Biochemist: The target is a PqqD family protein from Longimicrobium: MLNLFRRGSAATAAAPGPEARFRHSPQVTSTREGDRTVLLDHRGGAYFGLDEVGTRLWELLGGGSSLNEVAGALAAEYDAPADVLRRDTIELVSRLRAAGLVVEG

The starting nanobody, numbered sequentially along its chain, is: QVQLVESGGGLVQAGGTLKLSCAASGSDFSISEMAWYRQAPGKQRELVASIYDDDSIEYADSVKGRFTISKDNAENTLYLRMNSLKPEDTAVYYCKAVQPLPHFISVYWGQGTQVTVSS

Here is the predicted structure of the unmutated complex.
Amino acid sequence: MLNLFRRGSAATAAAPGPEARFRHSPQVTSTREGDRTVLLDHRGGAYFGLDEVGTRLWELLGGGSSLNEVAGALAAEYDAPADVLRRDTIELVSRLRAAGLVVEG
Amino acid sequence: QVQLVESGGGLVQAGGTLKLSCAASGSDFSISEMAWYRQAPGKQRELVASIYDDDSIEYADSVKGRFTISKDNAENTLYLRMNSLKPEDTAVYYCKAVQPLPHFISVYWGQGTQVTVSS
Repeated sequence: MLNLFRRGSAATAAAPGPEARFRHSPQVTSTREGDRTVLLDHRGGAYFGLDEVGTRLWELLGGGSSLNEVAGALAAEYDAPADVLRRDTIELVSRLRAAGLVVEG
Repeated sequence: QVQLVESGGGLVQAGGTLKLSCAASGSDFSISEMAWYRQAPGKQRELVASIYDDDSIEYADSVKGRFTISKDNAENTLYLRMNSLKPEDTAVYYCKAVQPLPHFISVYWGQGTQVTVSS
């Protein structure tokens, strides 16, 4: 059951592993606007926004980087605690996968 | 994923009342903002009313005092009660839901429900 105004429950699939790689879904159009990205999913009447960090992650995934490589690159680029960025990377990729925006492989 | 289905549109005479519903379903994740938009033929989609997770509400000036947005969390449904309808309210009405997450914002739209106000 969907809870419109309460904190959502956990994602429906197991977290991707550190060596997992993803590609952008062919059903998604991306448009870069400055340091942000808009994603349009042609299948379901939804669109998505990525801020600067999300945009960088999106580009690294599309270029073939594994989750470990993405987290490492973000840690270096944003000078943030590595464990926080690793956790955030896993969470963001899980959300992108759940929304059908990336496909593992 | 969140799916939104609008209903309750139809043909009504000026001065009449309609109540639109937007039923939300799908995968579990929090929605922090819901809104009604409308689009008249040849015009851009415009905001009608928004409701946020802190229960704050915004209305477009053109509908203030006539329209009321509300929600039912038990039924996962957003409502728009439209009173004192005018021909210029004629439009397709769309439900929008927003889930802001760190670095990633998801926006979902329904397919719309037609409202036609005859003079």

Structural biologist: Every structure and binding effect here is a computer prediction, not a measurement.

Biochemist: What does V107P do in the binder's CDR3?

Structural biologist: It comes out behind in the prediction. Neither it nor the starting design docks convincingly, so contacts cannot say why. Proline lacks a backbone NH, which may matter if this stretch needs to hydrogen-bond as a strand.

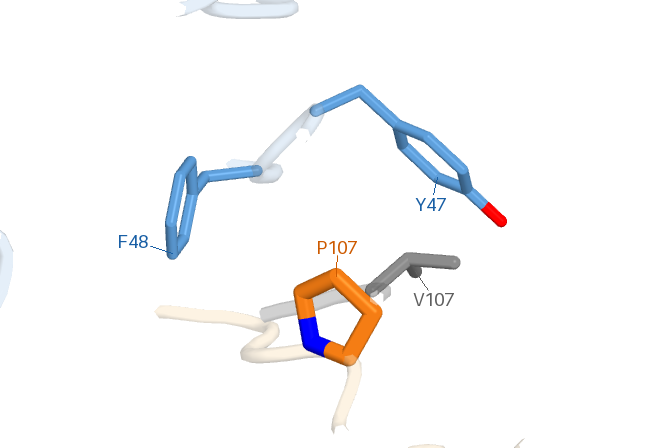
V107P near target Y47 and F48, with the old side chain gray, the new one orange and target residues blue. In every panel, a dashed line is a polar contact in that particular model; the text counts only contacts that most of the models share.

Biochemist: And S106A, next door?

Structural biologist: The mutant is a better predicted binder and becomes the reference. Where the serine design had no reliable placement, A106 now rests against target F48. A small nonpolar group probably suits that aromatic ring better than a hydroxyl.

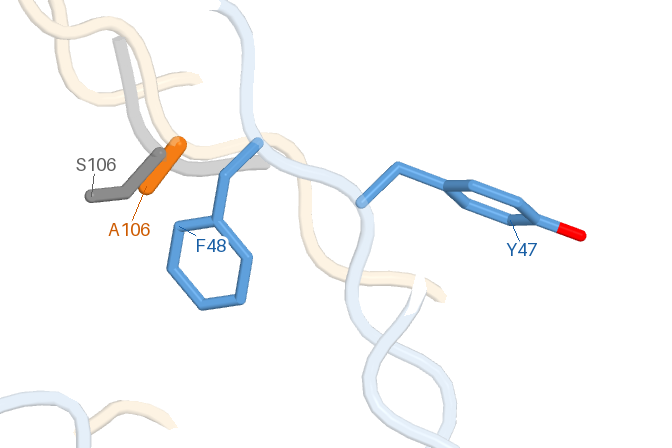
S106A with target Y47 and F48.

Biochemist: How does F104I, also in CDR3, compare?

Structural biologist: The modelled interaction gets stronger, so it is kept. The phenylalanine touched target F48, L50, L92, R95, L96 and L101; isoleucine retains only the first three. Binder M34 also moves from target F5 to L2. I infer that fit matters more than reach in this hydrophobic patch.

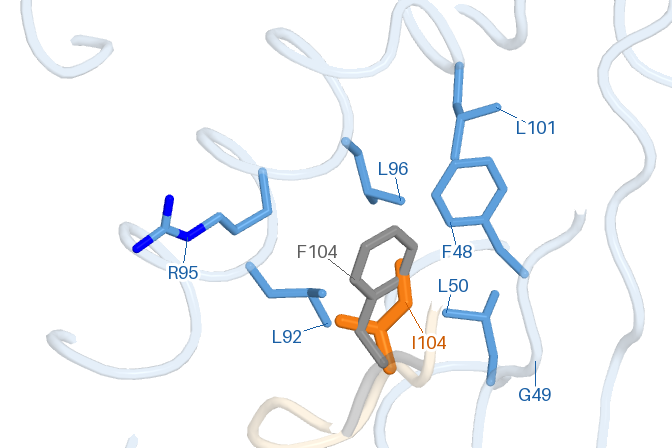
F104I with target F48, G49, L50, L92, R95, L96 and L101.

Biochemist: What about F29V in CDR1?

Structural biologist: The prediction hardly changes, and the reference stays. Phenylalanine only grazed target L4 and F5, and valine grazes F5 and R95, so the ring seems to contribute little.

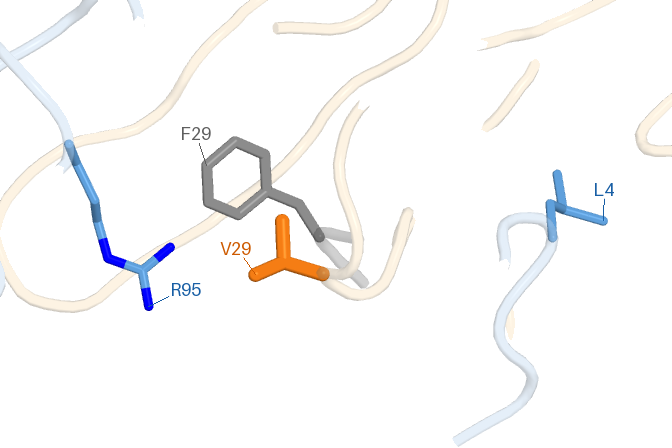
F29V with target L4 and R95.

Biochemist: Back in CDR3, what happens with V107A?

Structural biologist: It is inferior by the score. Alanine keeps the backbone hydrogen bond to target Y47 but loses valine's side-chain contact with it, and binder M34 leaves target L2. Valine probably offers both nonpolar surface and a liking for strand geometry, which would also fit the proline result.

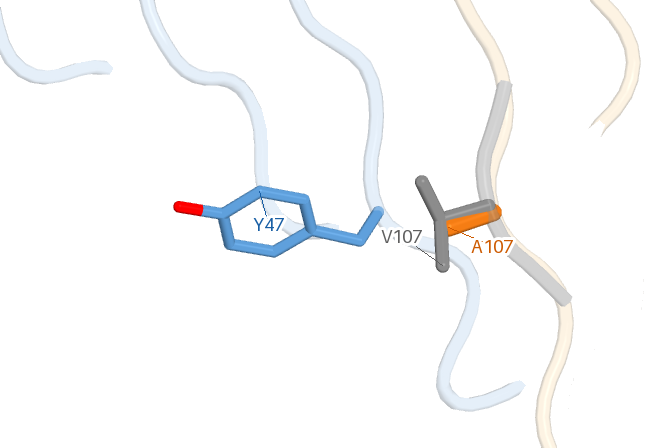
V107A with target Y47.

Biochemist: And I105K in the same loop?

Structural biologist: That gives a poorer predicted binder. The backbone bond to target G49 survives, but isoleucine's packing against that glycine goes. Binder K71 and H103 gain contacts with target F5 and D88, while M34 loses L2. A flexible lysine may brace the strand less well than a beta-branched residue.

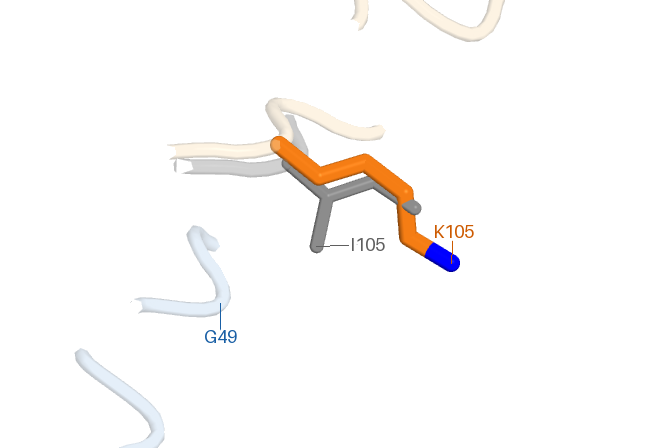
I105K with target G49.

Biochemist: Does G26D in CDR1 matter?

Structural biologist: It comes out about level and is not kept. Glycine brushed target F5, and aspartate has no lasting partner. Binder M34 and K71 lose target L2, while M34 gains F5 and H103 gains D88, with no evident net benefit.

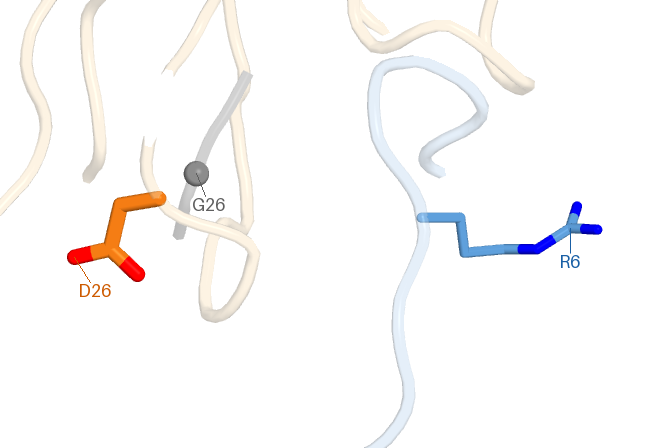
G26D with target R6.

Biochemist: What about F29V/I31M/M34L/I105T, spanning CDR1 and CDR3?

Structural biologist: This mutant is superior by the score, and all four substitutions enter the reference. V29 settles against target F5. Position 31 trades side-chain contact with target L2 for a backbone bond to L4, and position 34 shifts from L2 to L4 and F5. T105 keeps the backbone bond to target G49, without isoleucine's packing. Binder H103 now hydrogen-bonds to target D88, while K71 leaves L2. The target's N-terminal tail may be better seated, but no single substitution can take the credit.

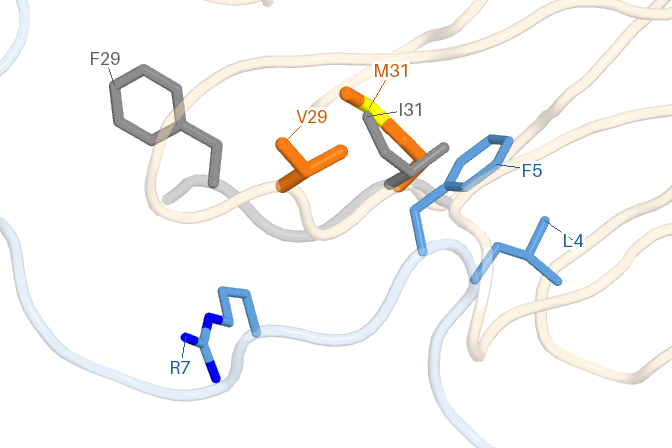
F29V and I31M with target L4, F5 and R7, the old binder laid onto the new pose.

Biochemist: What if that threonine becomes serine, T105S?

Structural biologist: The modelled interaction gets much weaker. Threonine held the backbone bond to target G49, whereas the serine mutant has no dependable docking at all. Only a methyl group is removed, but the beta branch goes with it, so I suspect branching keeps this stretch extended for pairing.

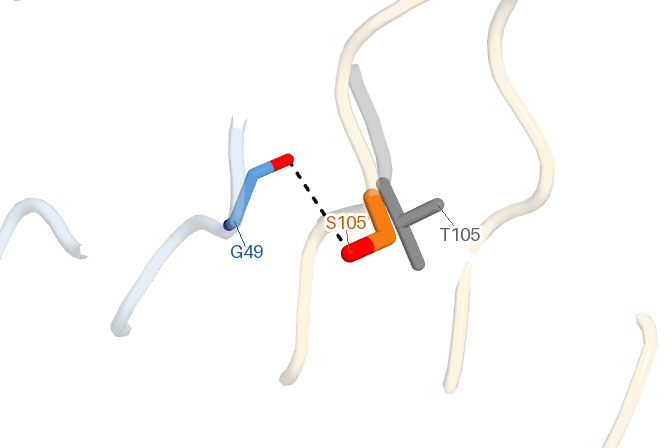
T105S with target G49.

Biochemist: How does the isomer swap I104L fare?

Structural biologist: It falls behind in the prediction. Leucine keeps target F48, L50 and L92 and adds L96, but neighbouring binder H103 loses its hydrogen bond and packing with target D88. As with phenylalanine, reaching further does not help; isoleucine's branching may position the loop better.

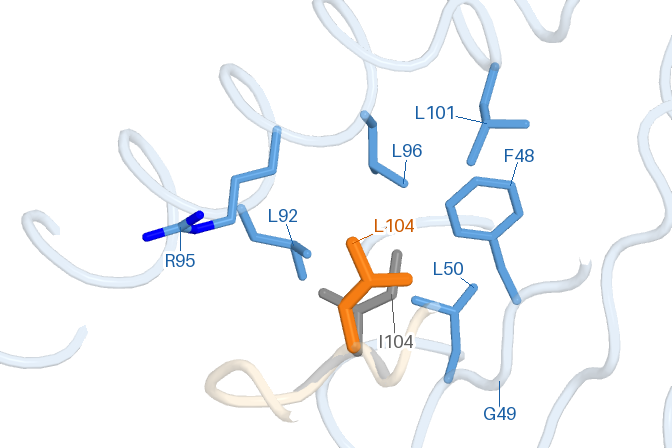
I104L with target F48, G49, L50, L92, R95, L96 and L101.

Biochemist: And M31V in CDR1?

Structural biologist: The score is essentially unchanged, so methionine stays. Its backbone bonded to target L4; valine's bonds to L2 instead, with the side chain against L4. The tail apparently accepts either arrangement.

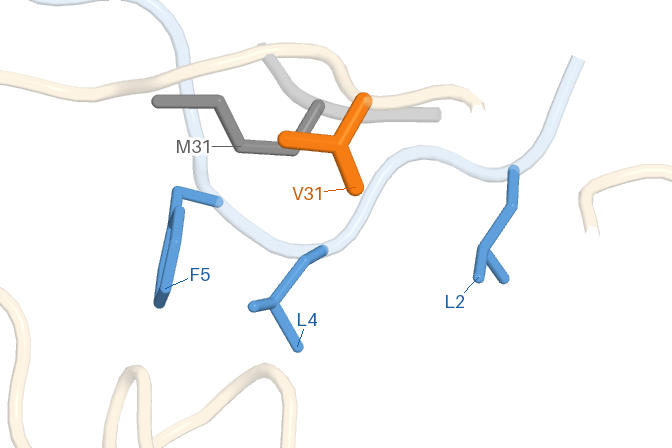
M31V with target L2, L4 and F5.

Biochemist: What does V29P do in that loop?

Structural biologist: It makes no real difference to the prediction and is not adopted. Valine's contact with target F5 dwindles to a light touch, suggesting that little depends on it.

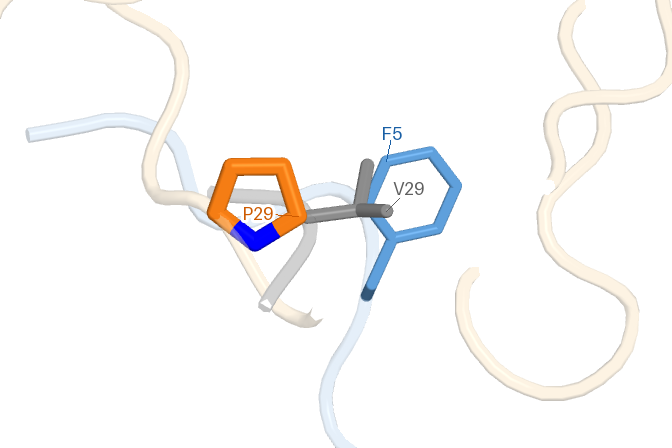
V29P with target F5, the old binder laid onto the new pose.

Biochemist: How about D28I/D53P/D55H/A106Y, across all three CDRs?

Structural biologist: The result is a poorer predicted binder, with a shifted pose. Position 28 loses faint contacts with target R7, S9 and R95, position 53 lets go of L2, and position 55 no longer skims M1. Y106 still meets target F48, but binder A24 loses target F5, and L34 loses both L4 and F5. A bulky tyrosine or the removal of three negative charges could be responsible; this mutant cannot separate them.

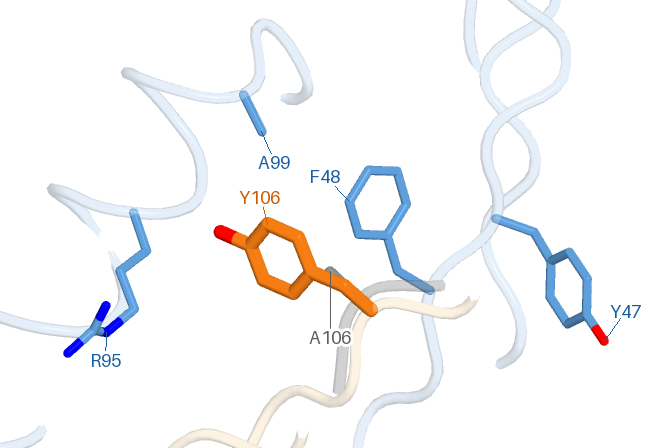
A106Y with target Y47, F48, R95 and A99.

Biochemist: And an aromatic residue in CDR3, T105Y?

Structural biologist: By the score it is inferior. Tyrosine preserves the backbone bond to target G49 and adds packing there, while binder K71 regains target L2. Those gains do not explain the result, but tyrosine, like lysine and serine, lacks a beta branch.

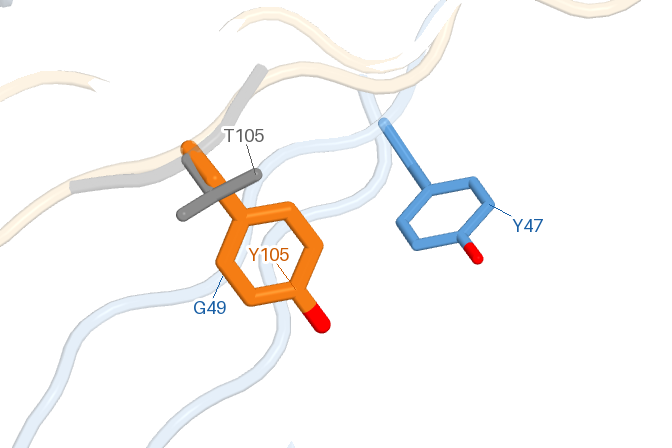
T105Y with target Y47 and G49.

Biochemist: What about tyrosine in CDR1, V29Y?

Structural biologist: It ties, more or less, with the reference, which stays. Tyrosine leaves target F5 to lie against R95 and hydrogen-bond to it, and binder D28 picks up target R7. Position 29 looks tolerant of very different side chains.

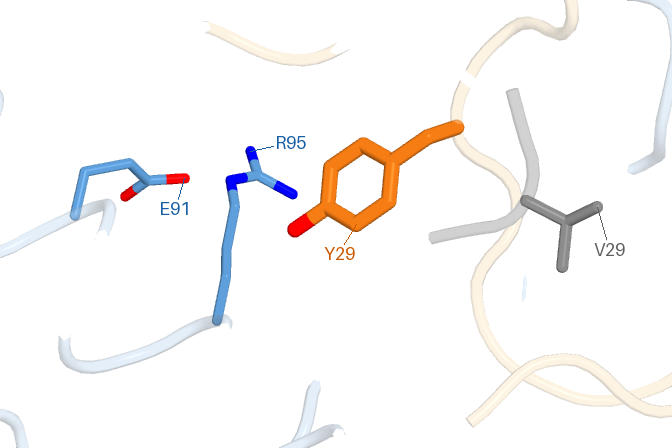
V29Y with target E91 and R95, the old binder laid onto the new pose.

Biochemist: What does E58N do in CDR2?

Structural biologist: It comes out ahead in the prediction and is carried forward. Neither residue makes steady contact with the target, so any effect is presumably indirect. Binder D53 exchanges packing against target L2 for a hydrogen bond with N3 involving the backbone, and binder P100 takes up L2. Why removing this charge would rearrange the tail is unclear.

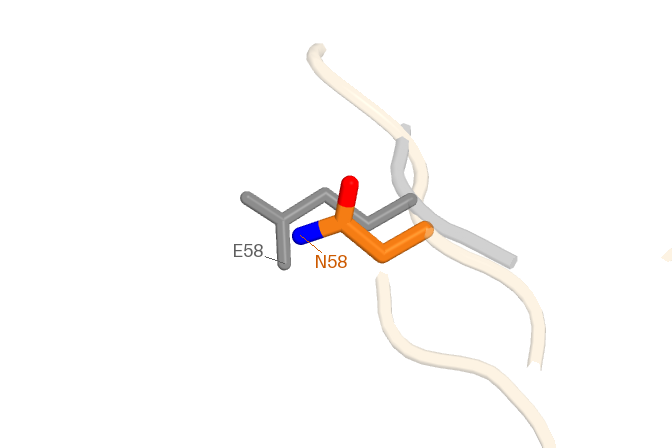
E58N, with no target residue close enough to be drawn.

Biochemist: And A106M in CDR3?

Structural biologist: Predicted binding is far weaker. Methionine touches target F48 as alanine did, but binder D28 loses its salt bridge to target R95, M31 its backbone bond to L4, and D53 its bond to N3. M31 gains only a contact with F5. The larger side chain probably wedges the partners out of alignment, which would fit the tyrosine-containing mutant too.

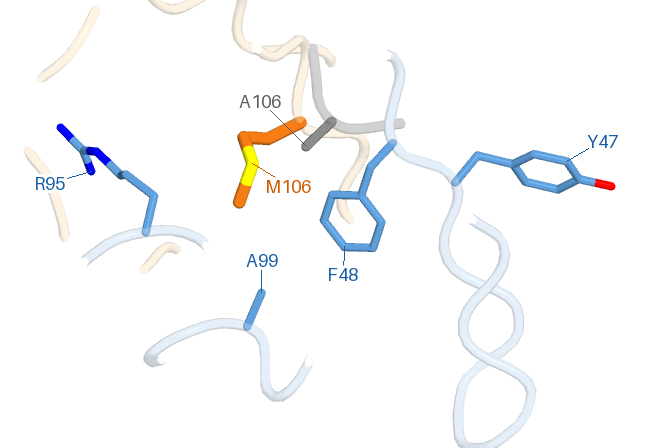
A106M with target Y47, F48, R95 and A99.

Biochemist: How does S27D/D28N/S30R/P102G, in CDR1 and CDR3, turn out?

Structural biologist: The modelled interaction weakens. N28 lies against target F5 instead of forming the R95 salt bridge, and R30 merely brushes F5 where serine contacted R7. Positions 27 and 102 remain marginal, near target S9 and now D51. Binder M31 and D53 lose their hydrogen bonds to the tail, though Q1 gains target A99. Losing a salt bridge and adding an arginine near an arginine-bearing tail are plausible costs, but neither is isolated.

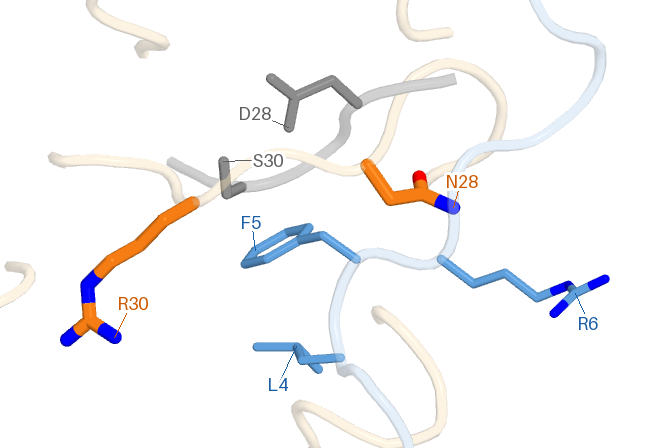
D28N and S30R with target L4, F5 and R6, the old binder laid onto the new pose.

Biochemist: What does I104L do now that the binder carries N58?

Structural biologist: Again it is behind in the prediction. Leucine adds target L96 to F48, L50 and L92 as before, but this time binder D53 loses its bond to target N3. The differing side effects leave the mechanism uncertain, though isoleucine is preferred in both backgrounds.

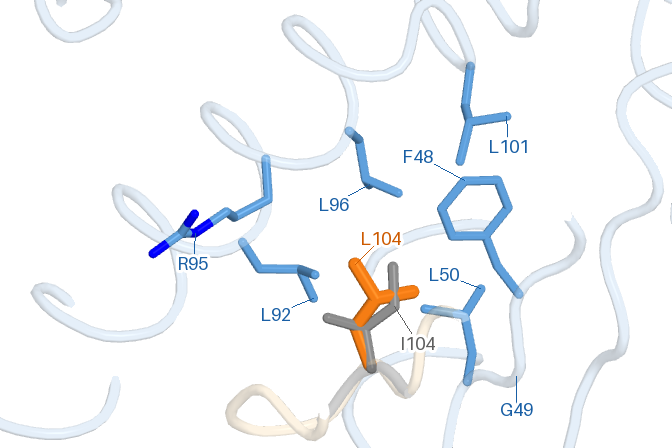
I104L with target F48, G49, L50, L92, R95, L96 and L101.

Biochemist: Which design is best overall?

Structural biologist: The one carrying F29V/I31M/M34L/E58N/F104I/I105T/S106A. It is a far better predicted binder than the start, with a confidently modelled interface. Its sequence is: QVQLVESGGGLVQAGGTLKLSCAASGSDVSMSELAWYRQAPGKQRELVASIYDDDSINYADSVKGRFTISKDNAENTLYLRMNSLKPEDTAVYYCKAVQPLPHITAVYWGQGTQVTVSS

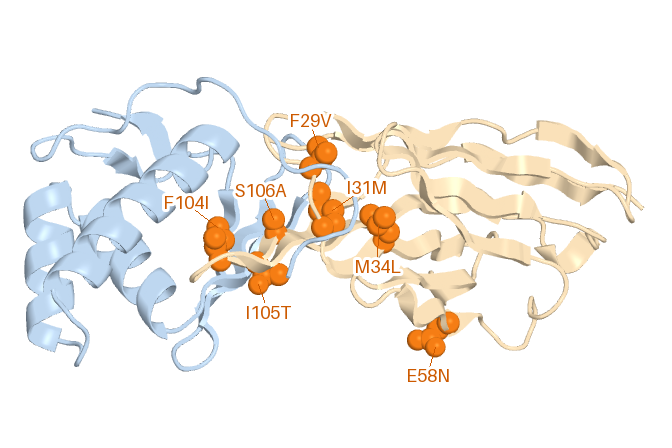
The final complex, target pale blue and binder pale orange, with side chains that differ from the start as orange spheres.

Biochemist: So what does this target want from a binder?

Structural biologist: The predictions favor a CDR3 that pairs with the target's strand, with backbone bonds from binder H103, T105, V107 and W109 to target D51, G49, Y47 and G45. Along it they favor isoleucine at 104 against target F48, L50 and L92, a beta-branched residue at 105, a small alanine at 106 against F48, and valine at 107 against Y47. Binder H103 also hydrogen-bonds to target D88.

The target's N-terminal tail supplies a second surface. Its L2, L4 and F5 meet nonpolar binder residues such as P100, L34 and A24, while binder M31, D53, N73 and N76 provide hydrogen bonds. Binder D28 pairs with target R95, though its value is not tested alone. Asparagine is preferred to glutamate at binder position 58, and positions 26, 29 and 31 tolerate the changes tried.

The predictions disfavor leucine or phenylalanine at 104, serine, lysine or tyrosine at 105, serine or bulk at 106, and alanine or proline at 107. Extra contacts alone are a poor guide: side chains that appear to preserve the strand's shape and fit do best.